The target was a DUF3227 domain-containing protein from a Nitrososphaeria archaeon.

Target sequence: MDSQQFRTLVKDSVESSLSVLGESSRQAIIIHFVKKYSLQSFEDVADHPKEFEAFLTALFGYGASILIRSAVAKMFEKINMELDNSEMGFATAVQEVRRMVLPR

Starting nanobody, numbered sequentially along the chain: QVQLVESGGGVVQAGGSLRLSCAASGSNFITLLMAWYRQAPGNVRRLVAAISADGGTTNYEDSVRGRFTISRDNAENTVSLQMNSLKPEDTAIYYCNVLVIDRETDDLYSSWGQGTQVTVSS

Predicted complex (target, then binder):
Amino acid sequence: MDSQQFRTLVKDSVESSLSVLGESSRQAIIIHFVKKYSLQSFEDVADHPKEFEAFLTALFGYGASILIRSAVAKMFEKINMELDNSEMGFATAVQEVRRMVLPR
Amino acid sequence: QVQLVESGGGVVQAGGSLRLSCAASGSNFITLLMAWYRQAPGNVRRLVAAISADGGTTNYEDSVRGRFTISRDNAENTVSLQMNSLKPEDTAIYYCNVLVIDRETDDLYSSWGQGTQVTVSS
């Protein structure tokens, strides 16, 4: 897997997690995250995972963990790996998946 | 900032019903996801039900599924929770939560109501 494929995998996993909120809310979160952190696109979420955790926490408080756990589970599912820590944070998960799928 | 006003709480016997209502007021805003959370004594605030901006997607905590119904009126910016077959374990402070875009600043934020007490006696 190359770096662009990895960034797309992270983006797709997060977008899929957000789909439970409905299309308008999902789009609003995506657009406003990109704007708030002056990003080029939502694929850049793979490079700003701590910021994304903070962004969701500001919006949803304790509810953010549900969305984060869903996104993490979807990332591991996409690489056919079992998630052995259901409490893994988003930044840690992005780091671990990057380590598993990218060349050194 | 959007202001939220909750109503409809109270005391009811087990098996009874209550309807909670929450109206969002202010100027130049768009409401997106609307939700009800609850907080029992000694516990964290937990999601009870959520409804998408167009009303087409709803989500419920497992313990309330089939007993509670979330709905919204977009003309009035109001979200409601019909609570049927109430149990003592439903006793909590219920909070309205709304995801909002401020149309003037283009900021995305959430707003919380002050809470309304629901008490279910056996």

All structures and binding outcomes described here were computed predictions, not measurements.

## Mutant 1: Leu99Phe

The swap modeled here was Leu99Phe, in the binder's CDR3, and it appeared to impair binding severely. Leucine had packed against the target's helical Ser25 and Leu59. Phenylalanine kept Leu59 and reached Ile29 and Phe60 but lost Ser25, suggesting that a rigid ring fitted less well despite its added hydrophobic surface.

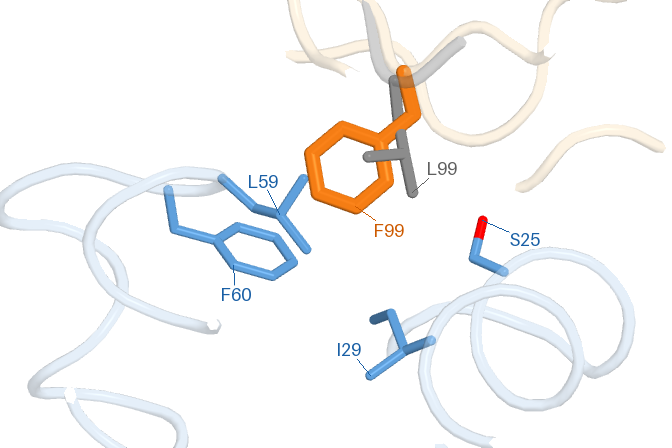
Leu99Phe with target Ser25, Ile29, Leu59 and Phe60, showing the old side chain in gray, the new one in orange and target residues in blue. These views use one predicted model apiece and draw its polar contacts as dashes; the text goes by what most predictions agree on, which may be fewer bonds.

## Mutant 2: Leu99Val

Introducing Leu99Val was predicted to lower binding sharply. Valine lost the target's Ser25 and only grazed its Leu59 and Phe60, probably for lack of reach. A new hydrogen bond from binder Ser110 to the backbone of target Ala58 did not compensate.

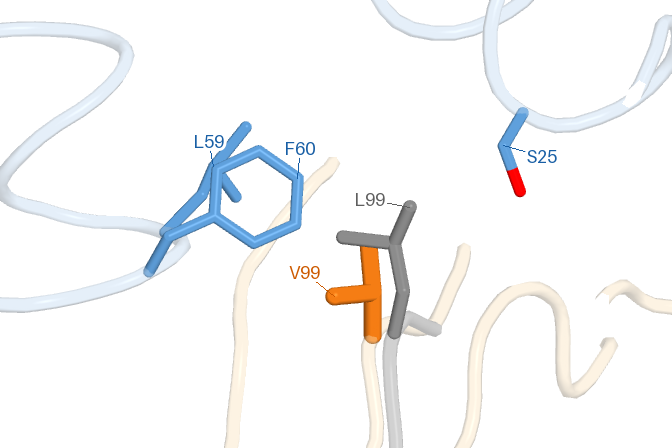
Leu99Val with target Ser25, Leu59 and Phe60.

## Mutant 3: Asp106Gly

Asp106Gly, in the binder's CDR3, weakened predicted binding. Aspartate had made backbone hydrogen bonds with the target's His32 and Lys35, plus a salt bridge to that lysine. Glycine retained only the His32 bond, so the missing charge pair was a likely cause, perhaps along with a looser loop.

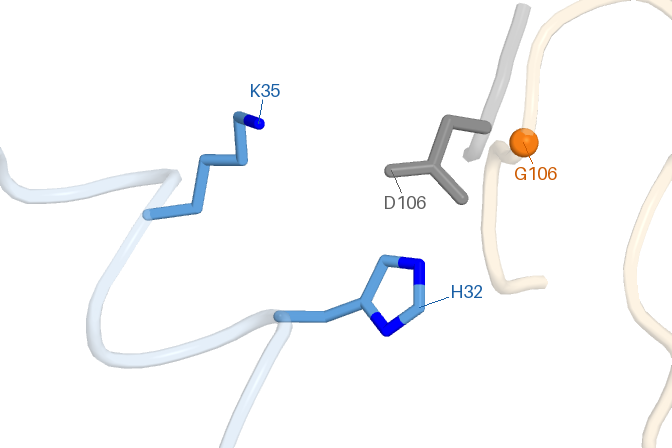
Asp106Gly with target His32 and Lys35.

## Mutant 4: Leu32Ile + Leu108Asn

Leu32Ile + Leu108Asn merited a look, because it greatly impaired modeled binding. The binder's Leu32, in CDR1, had rested on target Ser24, while its Leu108, in CDR3, had nestled among target Ala28, Ile29, His32, Phe55 and Leu59. The mutant could not be placed reliably on the target. A polar amide would suit that largely hydrophobic patch poorly, but this pair could not apportion the blame.

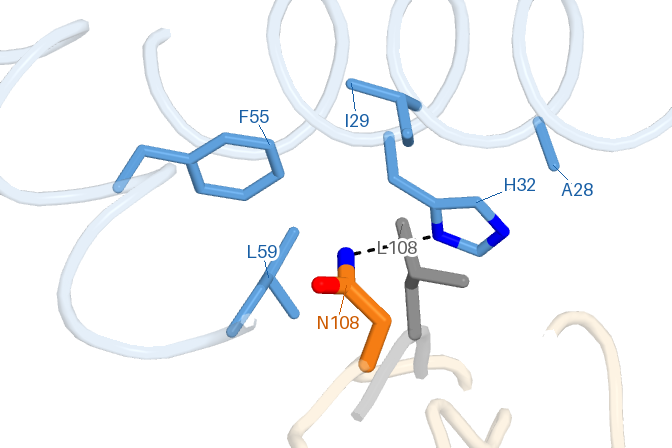
Leu108Asn with target Ala28, Ile29, His32, Phe55 and Leu59.

## Mutant 5: Leu32Gly

In this case the model examined Leu32Gly, which appeared to weaken binding drastically. The side chain that had lain against target Ser24 was gone, and no dependable binding arrangement emerged. So large an effect from a modest contact suggested that leucine also helped to shape CDR1.

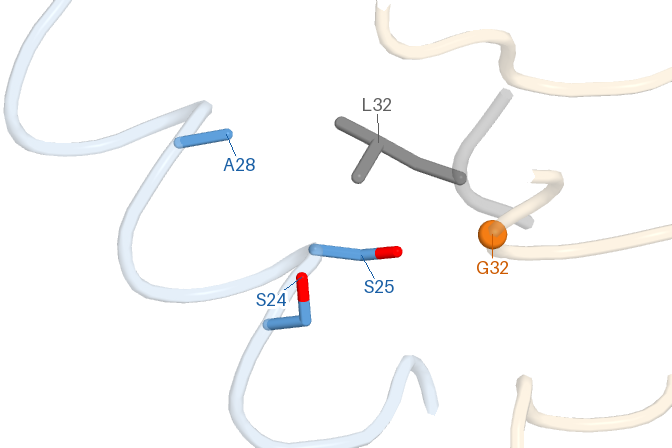
Leu32Gly with target Ser24, Ser25 and Ala28.

## Mutant 6: Leu32Ile

Introducing Leu32Ile alone lowered predicted binding. Isoleucine kept the contact with target Ser24 and added Ser25, but the neighboring binder Leu33 lost its backbone hydrogen bond to Ser25. Branching close to the main chain may have shifted the loop. The loss was milder than in mutant 4, implicating Leu108Asn in that larger decline.

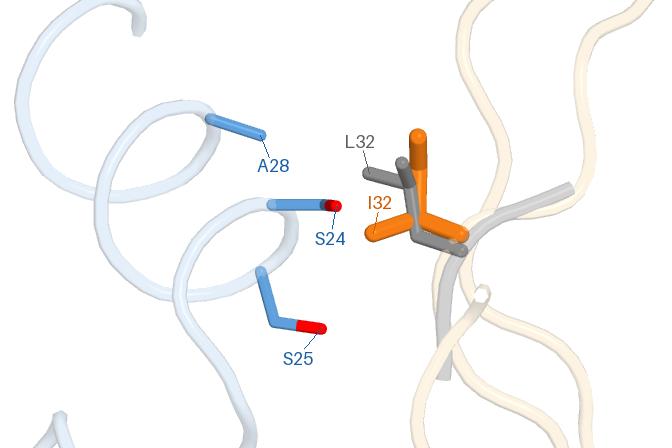
Leu32Ile with target Ser24, Ser25 and Ala28.

## Mutant 7: Leu99Asp

Leu99Asp, in CDR3, severely weakened computed binding. Where leucine had packed against target Ser25 and Leu59, aspartate left the complex without a well-defined arrangement. Burying a charge beside hydrophobic residues is costly, and this short side chain probably could not reproduce leucine's fit either.

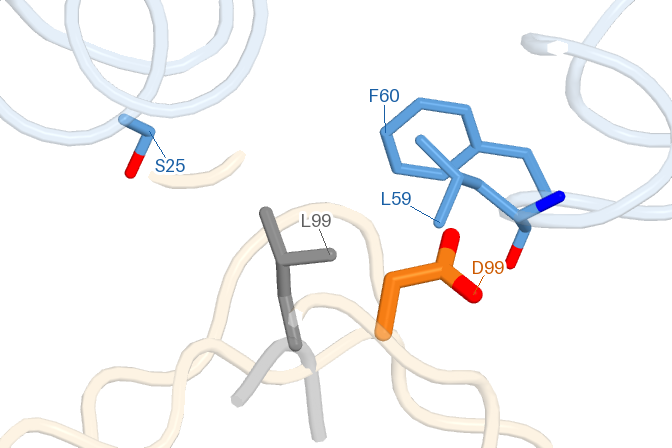
Leu99Asp with target Ser25, Leu59 and Phe60.

## Mutant 8: Asp106Gln + Tyr109Leu

The CDR3 pair Asp106Gln + Tyr109Leu was of interest, because it impaired predicted binding. Neutral glutamine kept the backbone hydrogen bond with target His32 but lost both links to Lys35. Leu109, like the tyrosine before it, merely brushed target Leu59. Elsewhere, binder Asn59 gained packing against target Val20, and binder Leu99 lost Ser25. The result echoed Asp106Gly, although neither swap was isolated.

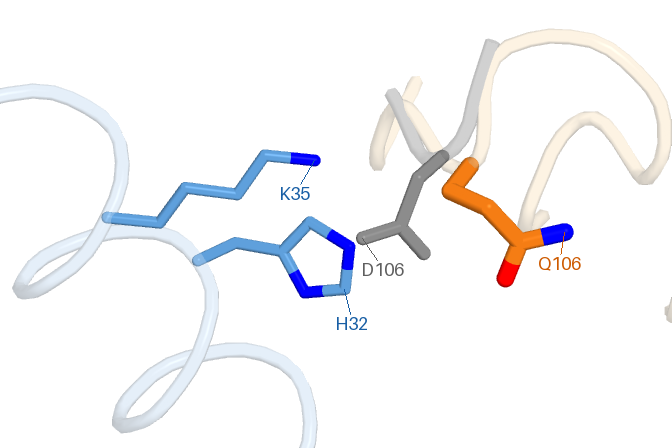
Asp106Gln with target His32 and Lys35.

## Mutant 9: Thr105Glu

What was modeled here was Thr105Glu, in CDR3, and it appeared to enhance binding. Neither threonine nor glutamate touched the target consistently, so the contacts did not explain the gain. Extra negative charge beside Asp106 might have favored the approach to target Lys35, but that remained conjecture. This mutant became the current lead.

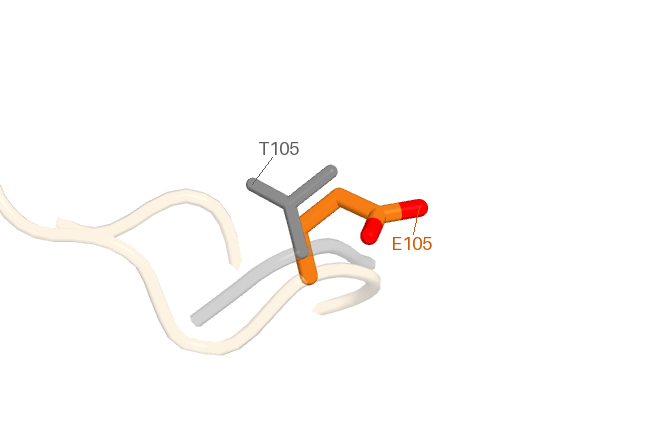
Thr105Glu, with no target residue close enough to be drawn.

## Mutant 10: Asn59Phe

Introducing Asn59Phe into CDR2 left predicted binding about the same. Asparagine's hydrogen bond to the backbone of target Val20 gave way to a glancing contact with target Ile66, while binder Leu33 gained packing against target Phe60. These changes may have offset one another, and the swap was not retained.

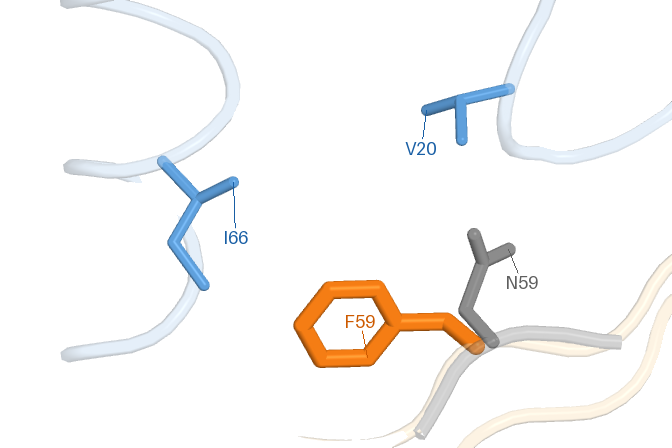
Asn59Phe with target Val20 and Ile66.

## Mutant 11: Leu32Val + Leu108Val

Leu32Val + Leu108Val, spanning CDR1 and CDR3, greatly weakened modeled binding. In the current lead, Leu32 lay against target Ser25 and Leu108 occupied the patch around target Ile29, Phe55 and Leu59. With both shortened, no reliable placement was found. Hydrophobic character alone seemed insufficient, though either swap could have been responsible.

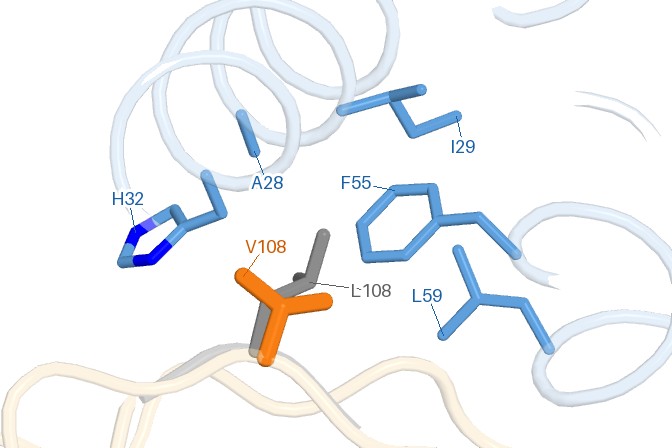
Leu108Val with target Ala28, Ile29, His32, Phe55 and Leu59.

## Mutant 12: Leu32Pro + Asp106Glu

Leu32Pro + Asp106Glu deserved a look, because it sharply impaired predicted binding. Glutamate preserved the salt bridge to target Lys35 and added backbone hydrogen bonds with His32 and Lys35. Proline packed against target Ser24 instead of Ser25 and made a backbone hydrogen bond with Ser25, while binder Leu33 lost its own. Binder Thr57 also gained contact with target Gly22. The Leu33 loss recalled Leu32Ile and suggested a disturbed CDR1, but a cost from the longer glutamate could not be excluded.

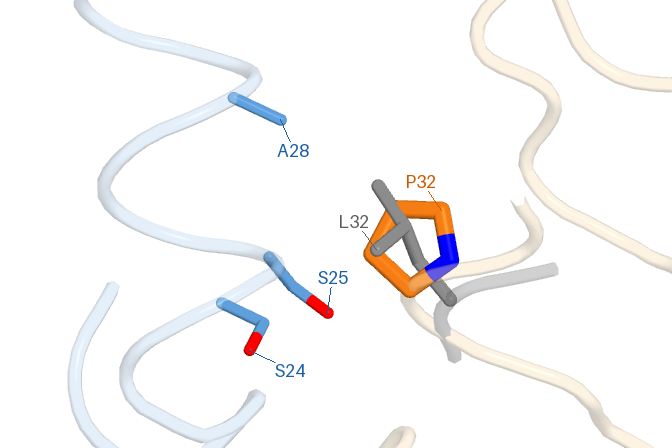
Leu32Pro with target Ser24, Ser25 and Ala28.

## Mutant 13: Leu99Val

Leu99Val was modeled again, now alongside Glu105, and it appeared to impair binding severely. Valine packed against target Phe60 but gave up leucine's contacts with Ser25 and Leu59. Since larger, smaller and charged replacements had all fared poorly, the site seemed to select for leucine's particular shape.

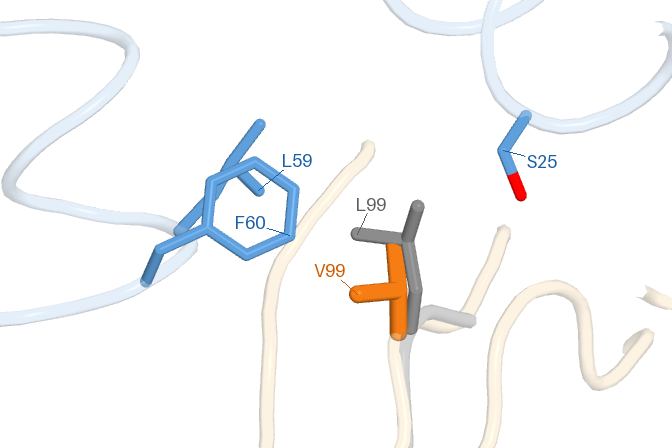
Leu99Val with target Ser25, Leu59 and Phe60.

## Mutant 14: Thr31Ile + Asn59Phe

Introducing Thr31Ile + Asn59Phe was predicted to raise binding. Binder position 31, in CDR1, made no persistent target contact before or after. Phe59 replaced asparagine's hydrogen bond with packing against target Val20 and Ile66, a fuller engagement than in mutant 10. Because Asn59Phe alone had been neutral, Ile31 appeared to contribute indirectly, either by itself or together with the ring. Both swaps entered the current lead.

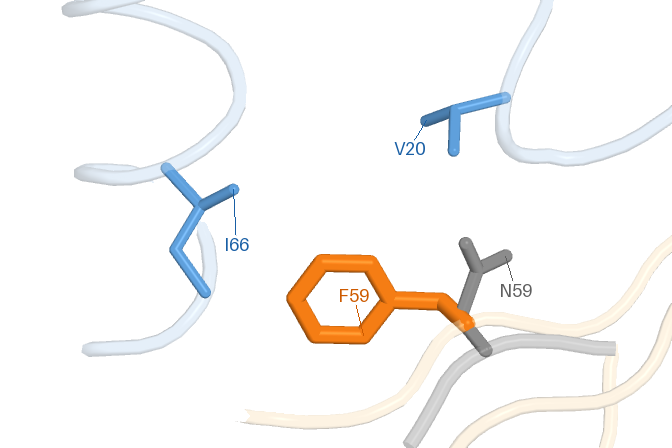
Asn59Phe with target Val20 and Ile66.

## Mutant 15: Phe59Ile

Phe59Ile, in the binder's CDR2, strengthened predicted binding. Isoleucine continued to pack against target Val20 but relinquished Ile66. Reduced contact did not itself explain the improvement, though a compact aliphatic side chain may have sat more comfortably against the valine. This mutant became the current lead.

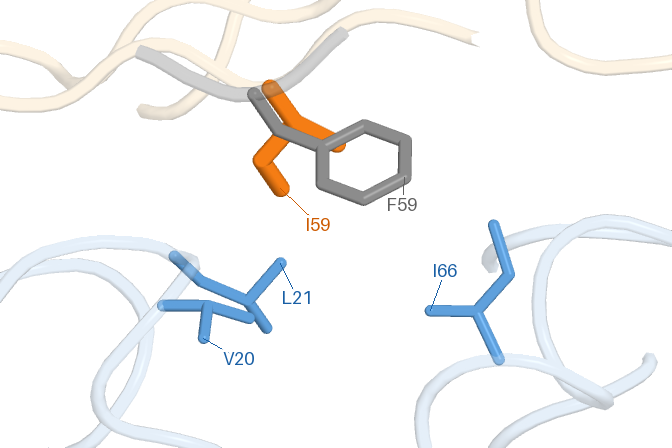
Phe59Ile with target Val20, Leu21 and Ile66.

## Mutant 16: Ser110His

Ser110His, in CDR3, warranted attention, because it greatly impaired computed binding. Serine had packed against target Leu59 and hydrogen-bonded to its backbone. With histidine, the binder could no longer be positioned with confidence, probably because the ring was too bulky for so close an approach to the helix.

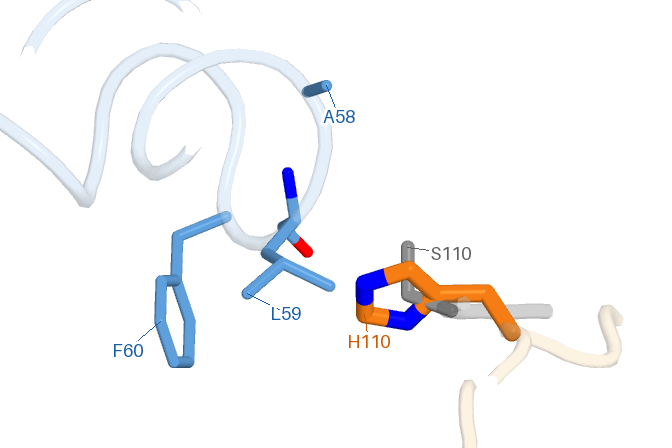
Ser110His with target Ala58, Leu59 and Phe60.

## What the predictions favored

The best design was mutant 15, which carried Thr31Ile + Asn59Ile + Thr105Glu relative to the start. It had far better predicted binding than the starting nanobody and a confidently modeled interface.

Final sequence: QVQLVESGGGVVQAGGSLRLSCAASGSNFIILLMAWYRQAPGNVRRLVAAISADGGTTIYEDSVRGRFTISRDNAENTVSLQMNSLKPEDTAIYYCNVLVIDREEDDLYSSWGQGTQVTVSS

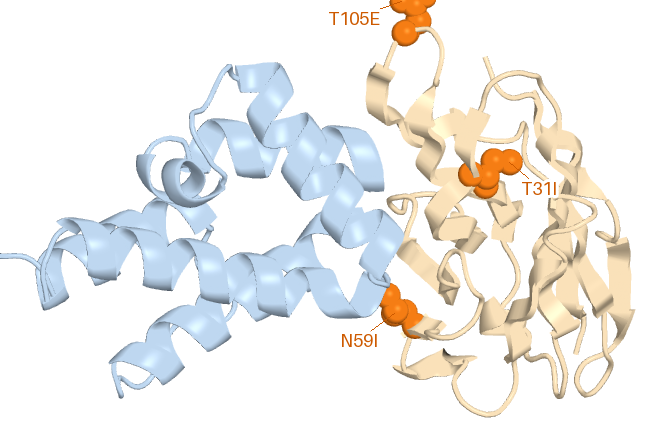
The final complex, with the target in pale blue, the binder in pale orange and the side chains that differ from the start as orange spheres.

The predictions favored closely fitted aliphatic side chains against the target's helices. In CDR3, this meant Leu99 against target Ser25 and Leu59, and Leu108 in the patch formed by Ala28, Ile29, His32, Phe55 and Leu59, although position 108 was varied only in pairs. They also favored a small hydrogen-bonding serine at binder position 110 and an aspartate at 106 to meet target Lys35.

In CDR1, leucine was preferred at position 32, with Leu33 bonded through its backbone to target Ser25 and packed against Leu21 and Phe60. In CDR2, isoleucine was preferred at 59, joining Thr57 against target Val20. Glu105 and Ile31 accompanied gains without steady target contacts. The untested framework residues Val44 and Arg46 lay against target Tyr62, and framework Tyr37 hydrogen-bonded to the backbone of target Phe60.

The predictions argued against resizing or charging binder position 99, enlarging 110, neutralizing 106, making 108 polar, or changing 32 in ways that cost Leu33 its hydrogen bond. Added contacts alone were a poor guide to predicted binding.